# Side-chain replacements in a minibinder against a carboxypeptidase regulatory-like domain

The target is a carboxypeptidase regulatory-like domain-containing protein from Planctomycetia.

Target sequence: MLRVPLVLCLLAAGCSGGPKLAEVEGVVKLNGKPLSGIQVEFWPEGSGPRSIGVTDEQGRFTLSSDDGKKKGAVVGKHKVVLKDVGVMGDKFLGRAGENVDMTKGQKPRIGGQYADPTKTPLTRDVTTGKCNIELDLKDP

Starting binder sequence: MSEEKRRKIRRLIREFIRQMRRMIRRFRREYREMREKGMTDEEVERRRREARERGGFYPEESLSDFIRWFIIYMRYRLRQFRRRLREILSQ

All structures and outcomes described here come from computation, and none was measured.

1. Tyr58Lys/Phe66Lys, in a binder loop and helix 3, ranked far lower than the starting design. Phe66 had rested against target Phe92, while Tyr58 only grazed target Trp43. The variant could not be placed reliably on the target. Trading aromatic rings for charged side chains may have cost hydrophobic packing, but the two effects could not be separated.

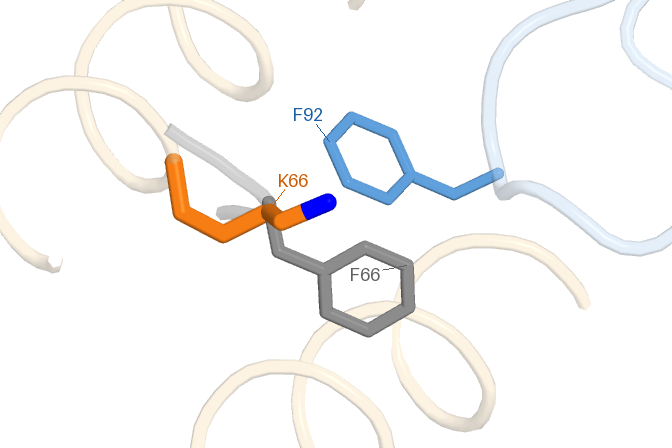
Phe66Lys near target Phe92, with the old side chain in gray, the new one in orange and target residues in blue. Dashes in these pictures mark polar contacts in a single prediction; the discussion ignores those that don't recur across predictions.

2. Gln19Leu, in helix 1, was predicted to be neutral. The glutamine had only brushed target Val100 and Met102, whereas leucine packed against Met102, a natural hydrophobic partner. Other changes may have offset this, since binder Met23 left target Phe92 and binder Arg83 lost its salt bridge to target Glu57. The starting design remained the current lead.

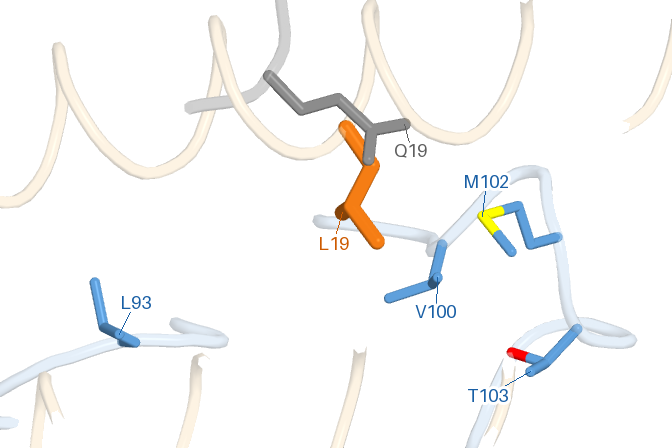
Gln19Leu with target Leu93, Val100, Met102 and Thr103.

3. Phe16Tyr/Arg48Lys, in helices 1 and 2, ranked far below the current lead. Phe16 had packed against target Met102, and Arg48 lay on target Trp43, close to the like charge of target Arg50. Both replacements were conservative, but tyrosine adds a polar hydroxyl and lysine lacks the flat guanidinium group that can stack on tryptophan. No dependable complex emerged to show which mattered.

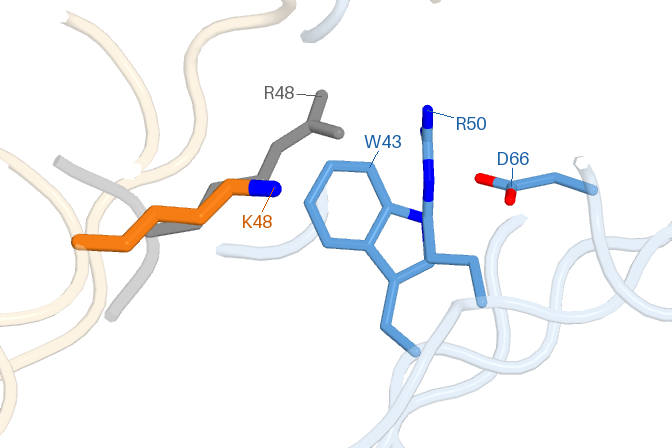
Arg48Lys with target Trp43, Arg50 and Asp66.

4. The loop variant Phe57Leu/Tyr58Arg ranked lower. Phe57 had spanned target Trp43, Glu45, Lys79 and Pro117, and the smaller leucine retained only Lys79 and Pro117. Arg58, like the tyrosine before it, scarcely reached target Trp43. Reduced coverage of this patch was a plausible cause, although position 58 may also have contributed.

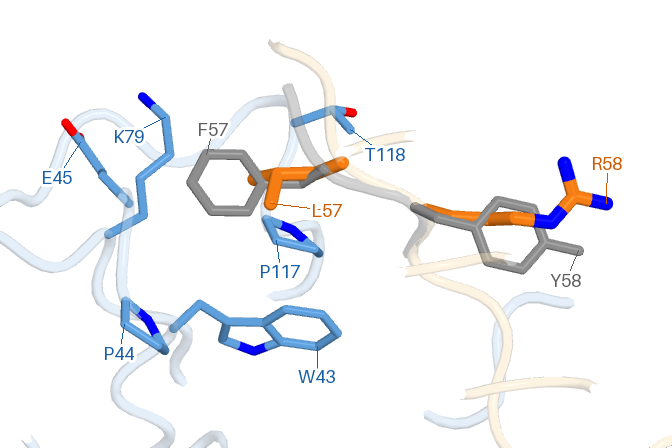
Phe57Leu/Tyr58Arg with target residues including Trp43, Glu45, Lys79 and Pro117.

5. Arg22His, in helix 1, left the ranking essentially unchanged. Arginine had packed against target Leu93. Histidine kept that contact, added target Ala96 and hydrogen-bonded to the backbone of target Phe92 and Leu93. The extra contacts brought no predicted benefit, and the replacement was not kept.

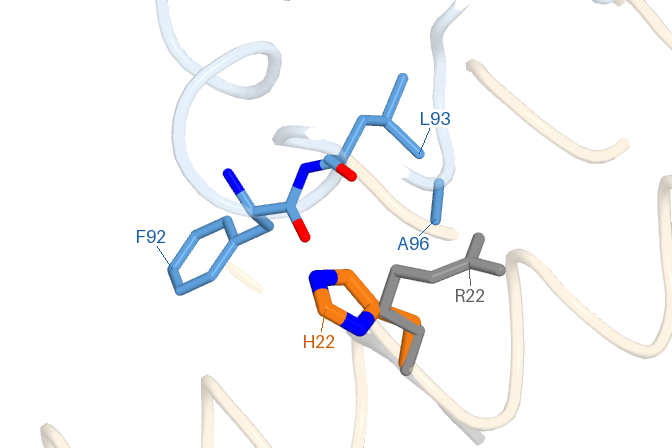
Arg22His with target Phe92, Leu93 and Ala96.

6. Met23Phe/Glu61Gln/Phe66Tyr was predicted to be strongly deleterious. Met23 in helix 1 and Phe66 in helix 3 had both contacted target Phe92, with Met23 also reaching Leu93. Glu61, in the loop before helix 3, had formed a salt bridge with target Lys83, which uncharged glutamine cannot do. With three replacements and no trustworthy binding position, the loss could not be assigned to any one.

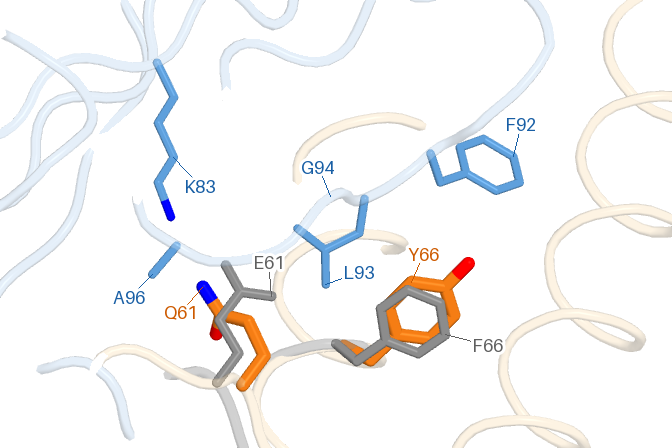
Glu61Gln/Phe66Tyr with target residues including Lys83, Phe92 and Leu93.

7. Trp69Phe/Arg77Gln, both in helix 3, ranked higher and became the current lead. Tryptophan had covered target Met88, Gly89 and Phe92, while phenylalanine contacted target Gln39, Ile52 and Leu93. Gln77 gave up arginine's salt bridge to target Asp90 and its packing on Thr103, making only glancing contact with target Val85 and Gly86. The smaller ring may have fitted well enough to outweigh those losses, but neither replacement was tested alone.

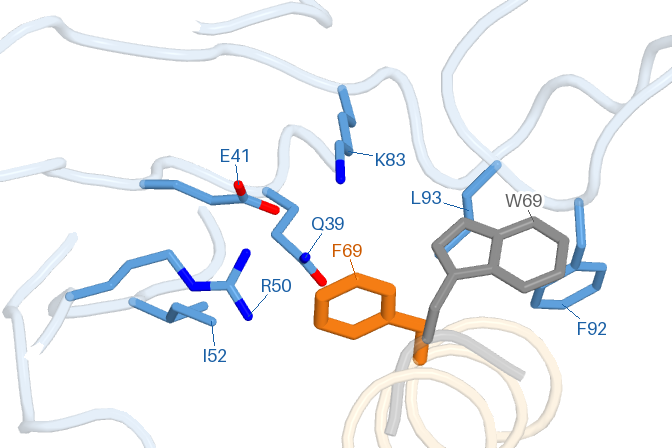
Trp69Phe with target residues including Gln39, Ile52, Phe92 and Leu93.

8. Glu60Met, in the loop before helix 3, ranked far lower. Glu60 had made no consistent contact with the target, yet the methionine variant yielded no reliable complex. The contacts did not explain this. The glutamate may have supported the loop's shape or added useful negative charge near the target's basic residues.

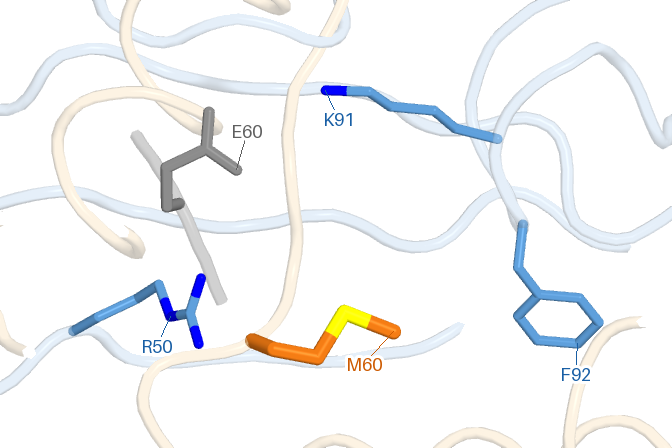
Glu60Met laid onto the earlier design's pose, with target Arg50, Lys91 and Phe92.

9. Arg22Leu/Glu61Trp also fell far below the current lead. Arg22 had by then only skimmed target Asn99 and Thr103, but Glu61 formed salt bridges with both target Arg50 and Lys83, despite lying near target Glu41. The variant's position on the target was uncertain. Putting a bulky, uncharged ring in this charged cluster seemed the likelier cause, though it was not isolated.

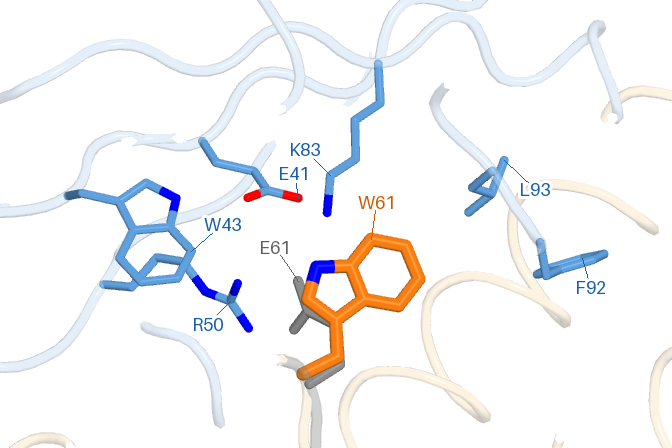
Glu61Trp laid onto the earlier design's pose, with target residues including Glu41, Arg50 and Lys83.

10. Asp65Glu, in helix 3, was predicted to be deleterious. Both acids formed a salt bridge with target Arg50 while sitting near target Asp66, but the longer glutamate also pressed against Asp66. Binder Phe57 meanwhile lost contact with target Glu45 and Lys79. The extra methylene may have crowded two negative charges and disturbed the nearby loop, which new helix 1 contacts with target Leu93 did not make up for.

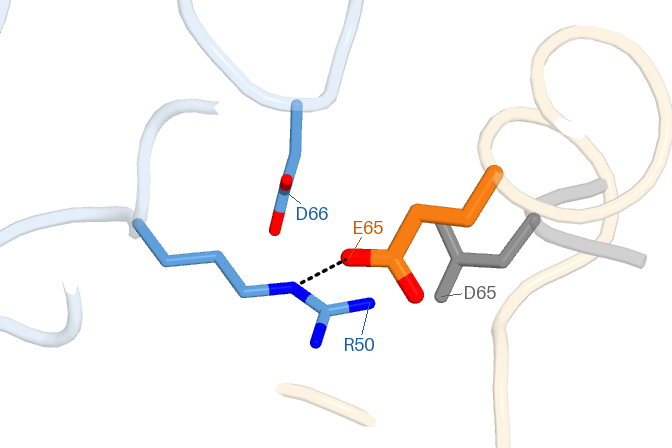
Asp65Glu with target Arg50 and Asp66.

11. Glu30Lys, in helix 1, was predicted to be beneficial and was carried into the current lead. Glutamate had packed against target Lys91 and Phe92 and hydrogen-bonded to the Phe92 backbone, whereas lysine had no lasting target contact. Binder Arg68 was no longer close to the like charge of target Arg50, and binder Arg52 gained a hydrogen bond to the backbone of target Gly46. That bond had also appeared in neutral variant 5, so the contacts offered no clear explanation.

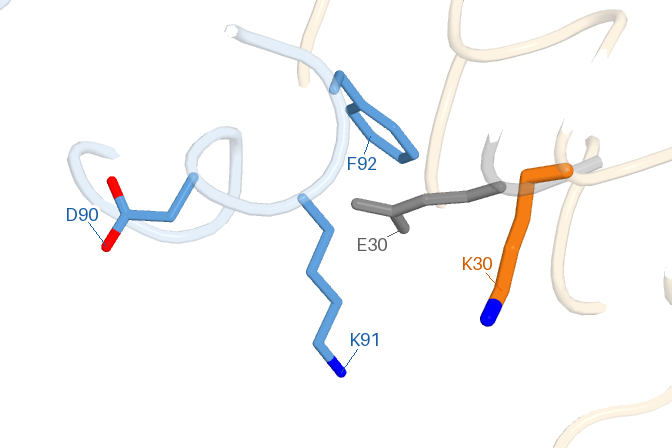
Glu30Lys with target Asp90, Lys91 and Phe92.

12. Gln19Leu/Arg52Gln/Gln80Lys, one replacement in each helix, ranked higher and became the current lead. Position 19 moved from target Val100 and Asp101 to Thr103, and Lys80 touched target Met102 more lightly than glutamine had. Gln52 kept arginine's hydrogen bond to the backbone of target Gly46, added one to Gly48 and packed against Ser47. An amide suits such exposed loop backbone, and Gln19Leu had been neutral in the starting design, so Gln52 was a plausible but unproven source of the gain. Binder Tyr73 also gained a hydrogen bond to target Asp90.

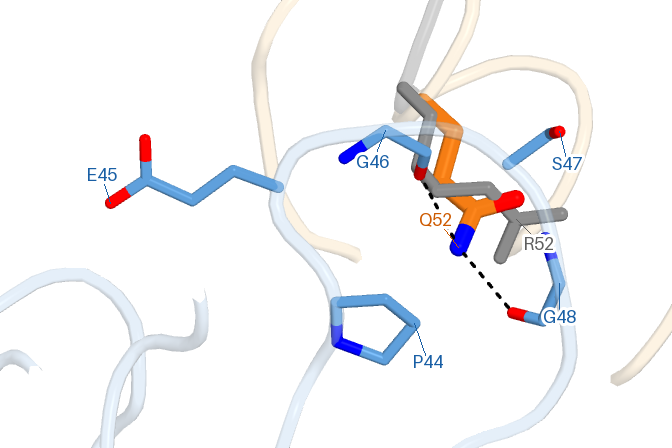
Arg52Gln with target Pro44, Glu45, Gly46, Ser47 and Gly48.

13. Arg68Glu/Ile72Glu, both in helix 3, ranked lower. Arg68 had held target Asp66 through a salt bridge and a backbone hydrogen bond, and glutamate maintained neither. Glu72 still lay against target Val54 and Val85, as isoleucine had, but placed a charge on that nonpolar surface. Binder Tyr76 also lost contact with target Val85. Either replacement could account for the decline.

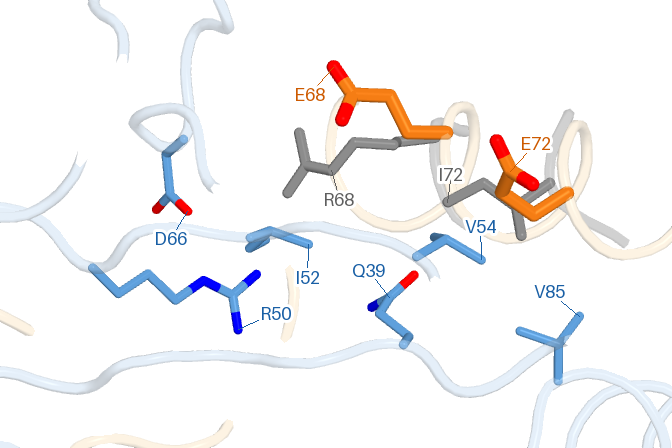
Arg68Glu/Ile72Glu with target residues including Arg50, Val54, Asp66 and Val85.

14. Glu15Leu, in helix 1, was predicted to be neutral and was not kept. Glutamate had packed against target Asp101, despite their like charges, and hydrogen-bonded to the backbone of target Met102. Leucine made only faint contact with either. Relief of the repulsion may have roughly balanced the loss of those contacts.

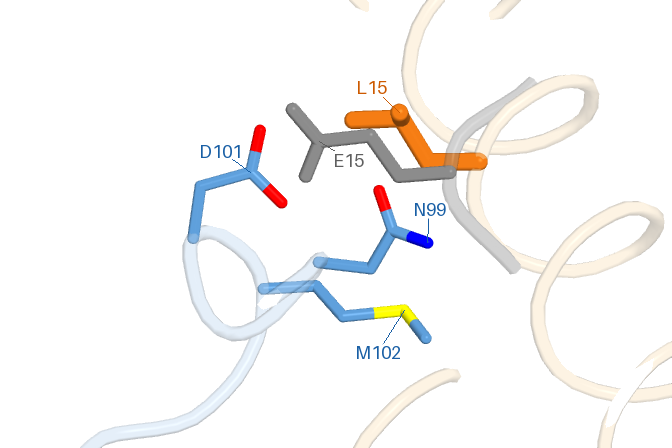
Glu15Leu with target Asn99, Asp101 and Met102.

15. Tyr58Ile, in the binder loop, ranked below the current lead. Both side chains made only marginal contact with the target, around Trp43, but neighboring binder Pro59 lost its packing against target Pro117. Tyrosine may therefore have helped position the loop, a role that a beta-branched residue could fill poorly. This also fitted variants 1 and 4, which had replaced Tyr58 and ranked lower.

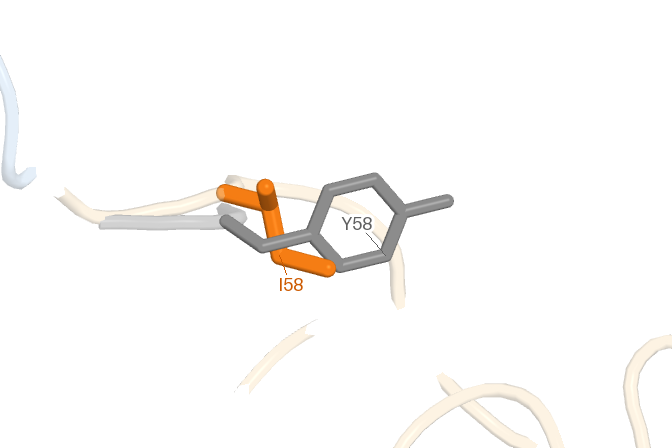
Tyr58Ile, with no target residue close enough to be drawn.

16. Glu61Thr/Gln77Ser was predicted to be strongly deleterious. The short, uncharged threonine lost glutamate's salt bridges to target Arg50 and Lys83 and found no stable partner instead. Position 77 in helix 3 touched the target only lightly before and after. The missing salt bridges were thus the more probable cause, although binder Phe69 and Tyr73 also lost some packing, against target Gly89 and Val85 respectively.

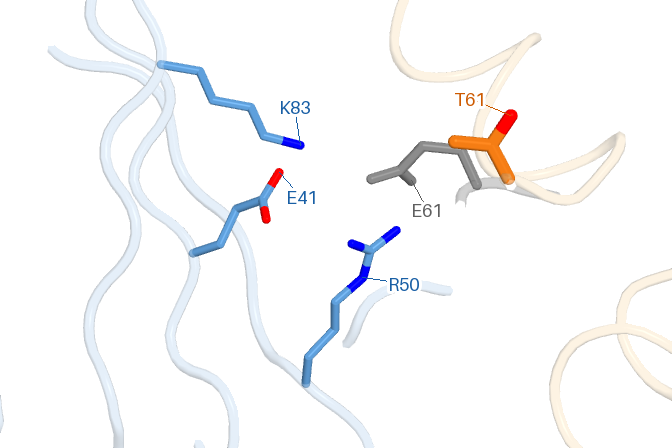
Glu61Thr with target Glu41, Arg50 and Lys83.

17. Glu15Lys/Phe57Gln/Lys80Ile ranked far lower. Lys15 packed against target Val100 and Met102, giving up glutamate's backbone hydrogen bond, and Ile80 made firmer contact with target Met102. In the loop, however, Gln57 lost the whole patch that phenylalanine had covered: target Trp43, Glu45, Lys79 and Pro117. The binder also shifted on the target. As in variant 4, losing the ring was a likely cause, but it was not tested by itself.

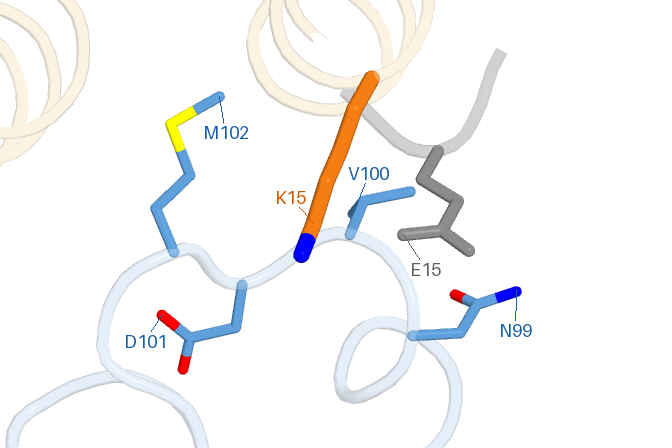
Glu15Lys with target Asn99, Val100, Asp101 and Met102.

18. Met23Gln/Arg26Lys, both in helix 1, was predicted to be deleterious. Gln23 packed against target Leu93, which methionine had only brushed. Lys26 kept arginine's contact with target Leu93 and its hydrogen bond to the Gly94 backbone, lost the packing on Gly94 and added a bond to the Arg95 backbone. These small changes did not clearly explain the result, though a polar amide may be a poor neighbor for Leu93.

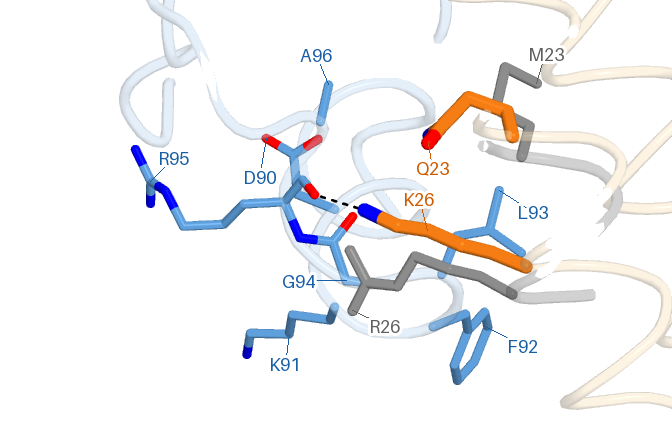
Met23Gln/Arg26Lys with target residues including Leu93, Gly94 and Arg95.

19. Glu61Lys, in the binder loop, ranked far below the current lead. Reversing the charge removed the salt bridges to target Arg50 and Lys83 and put a positive side chain beside Lys83. This variant isolated position 61, and it agreed with the large declines in variants carrying glutamine, tryptophan or threonine there. Together they suggested that this site needed a negative charge.

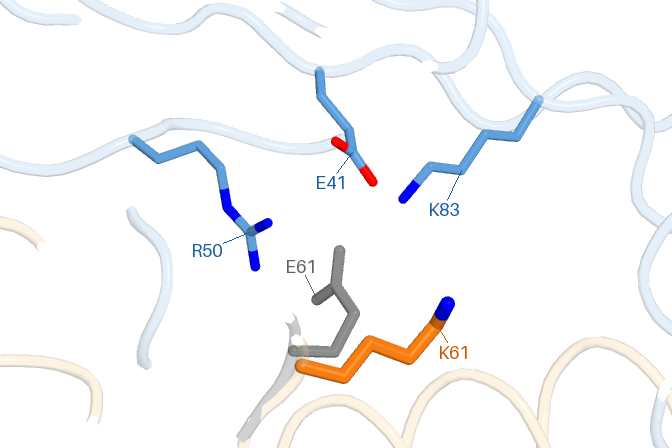
Glu61Lys with target Glu41, Arg50 and Lys83.

The best design overall was variant 12, which carried Gln19Leu/Glu30Lys/Arg52Gln/Trp69Phe/Arg77Gln/Gln80Lys. It ranked far higher than the starting design, and its interface was predicted with confidence.

Final binder sequence: MSEEKRRKIRRLIREFIRLMRRMIRRFRRKYREMREKGMTDEEVERRRREAQERGGFYPEESLSDFIRFFIIYMRYQLRKFRRRLREILSQ

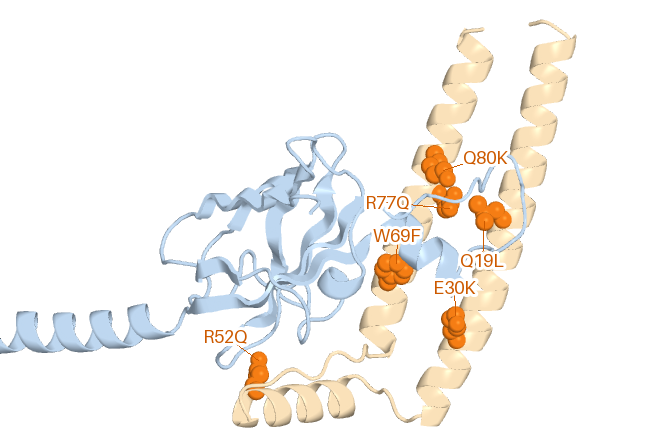
The final complex, with the target in pale blue, the binder in pale orange and side chains that differ from the start as orange spheres.

The predictions favored, most clearly, a binder that met the target's basic residues with well-placed acids. Binder Glu61 paired with target Arg50 and Lys83, and binder position 65 did better reaching Arg50 with aspartate than with glutamate. Beside them, binder Arg68 supplied a positive partner for target Asp66. The loop appeared to need an aromatic ring at binder position 57, against target Trp43 and Pro117, and it also favored keeping Tyr58 and Glu60 despite their minimal target contact.

The nonpolar face of the target was met mainly by helix 3, with binder Phe66, Phe69, Phe70, Ile72, Tyr73 and Tyr76 covering target Val54, Val85, Met88 and Leu93, while binder Phe16 lay on target Met102. Binder Gln52 offered hydrogen bonds to the backbone of target Gly46 and Gly48. These preferences were less certain, because the positions were changed only in combination or not at all. At the edge, lysine was favored over glutamate at binder position 30, and positions 15, 19 and 22 each tolerated a replacement.

The predictions argued against removing or reversing the charge at binder position 61, lengthening the acid at 65, and replacing the loop residues at 57, 58 or 60. More tentatively, they argued against putting charged or polar groups on the target's hydrophobic patches.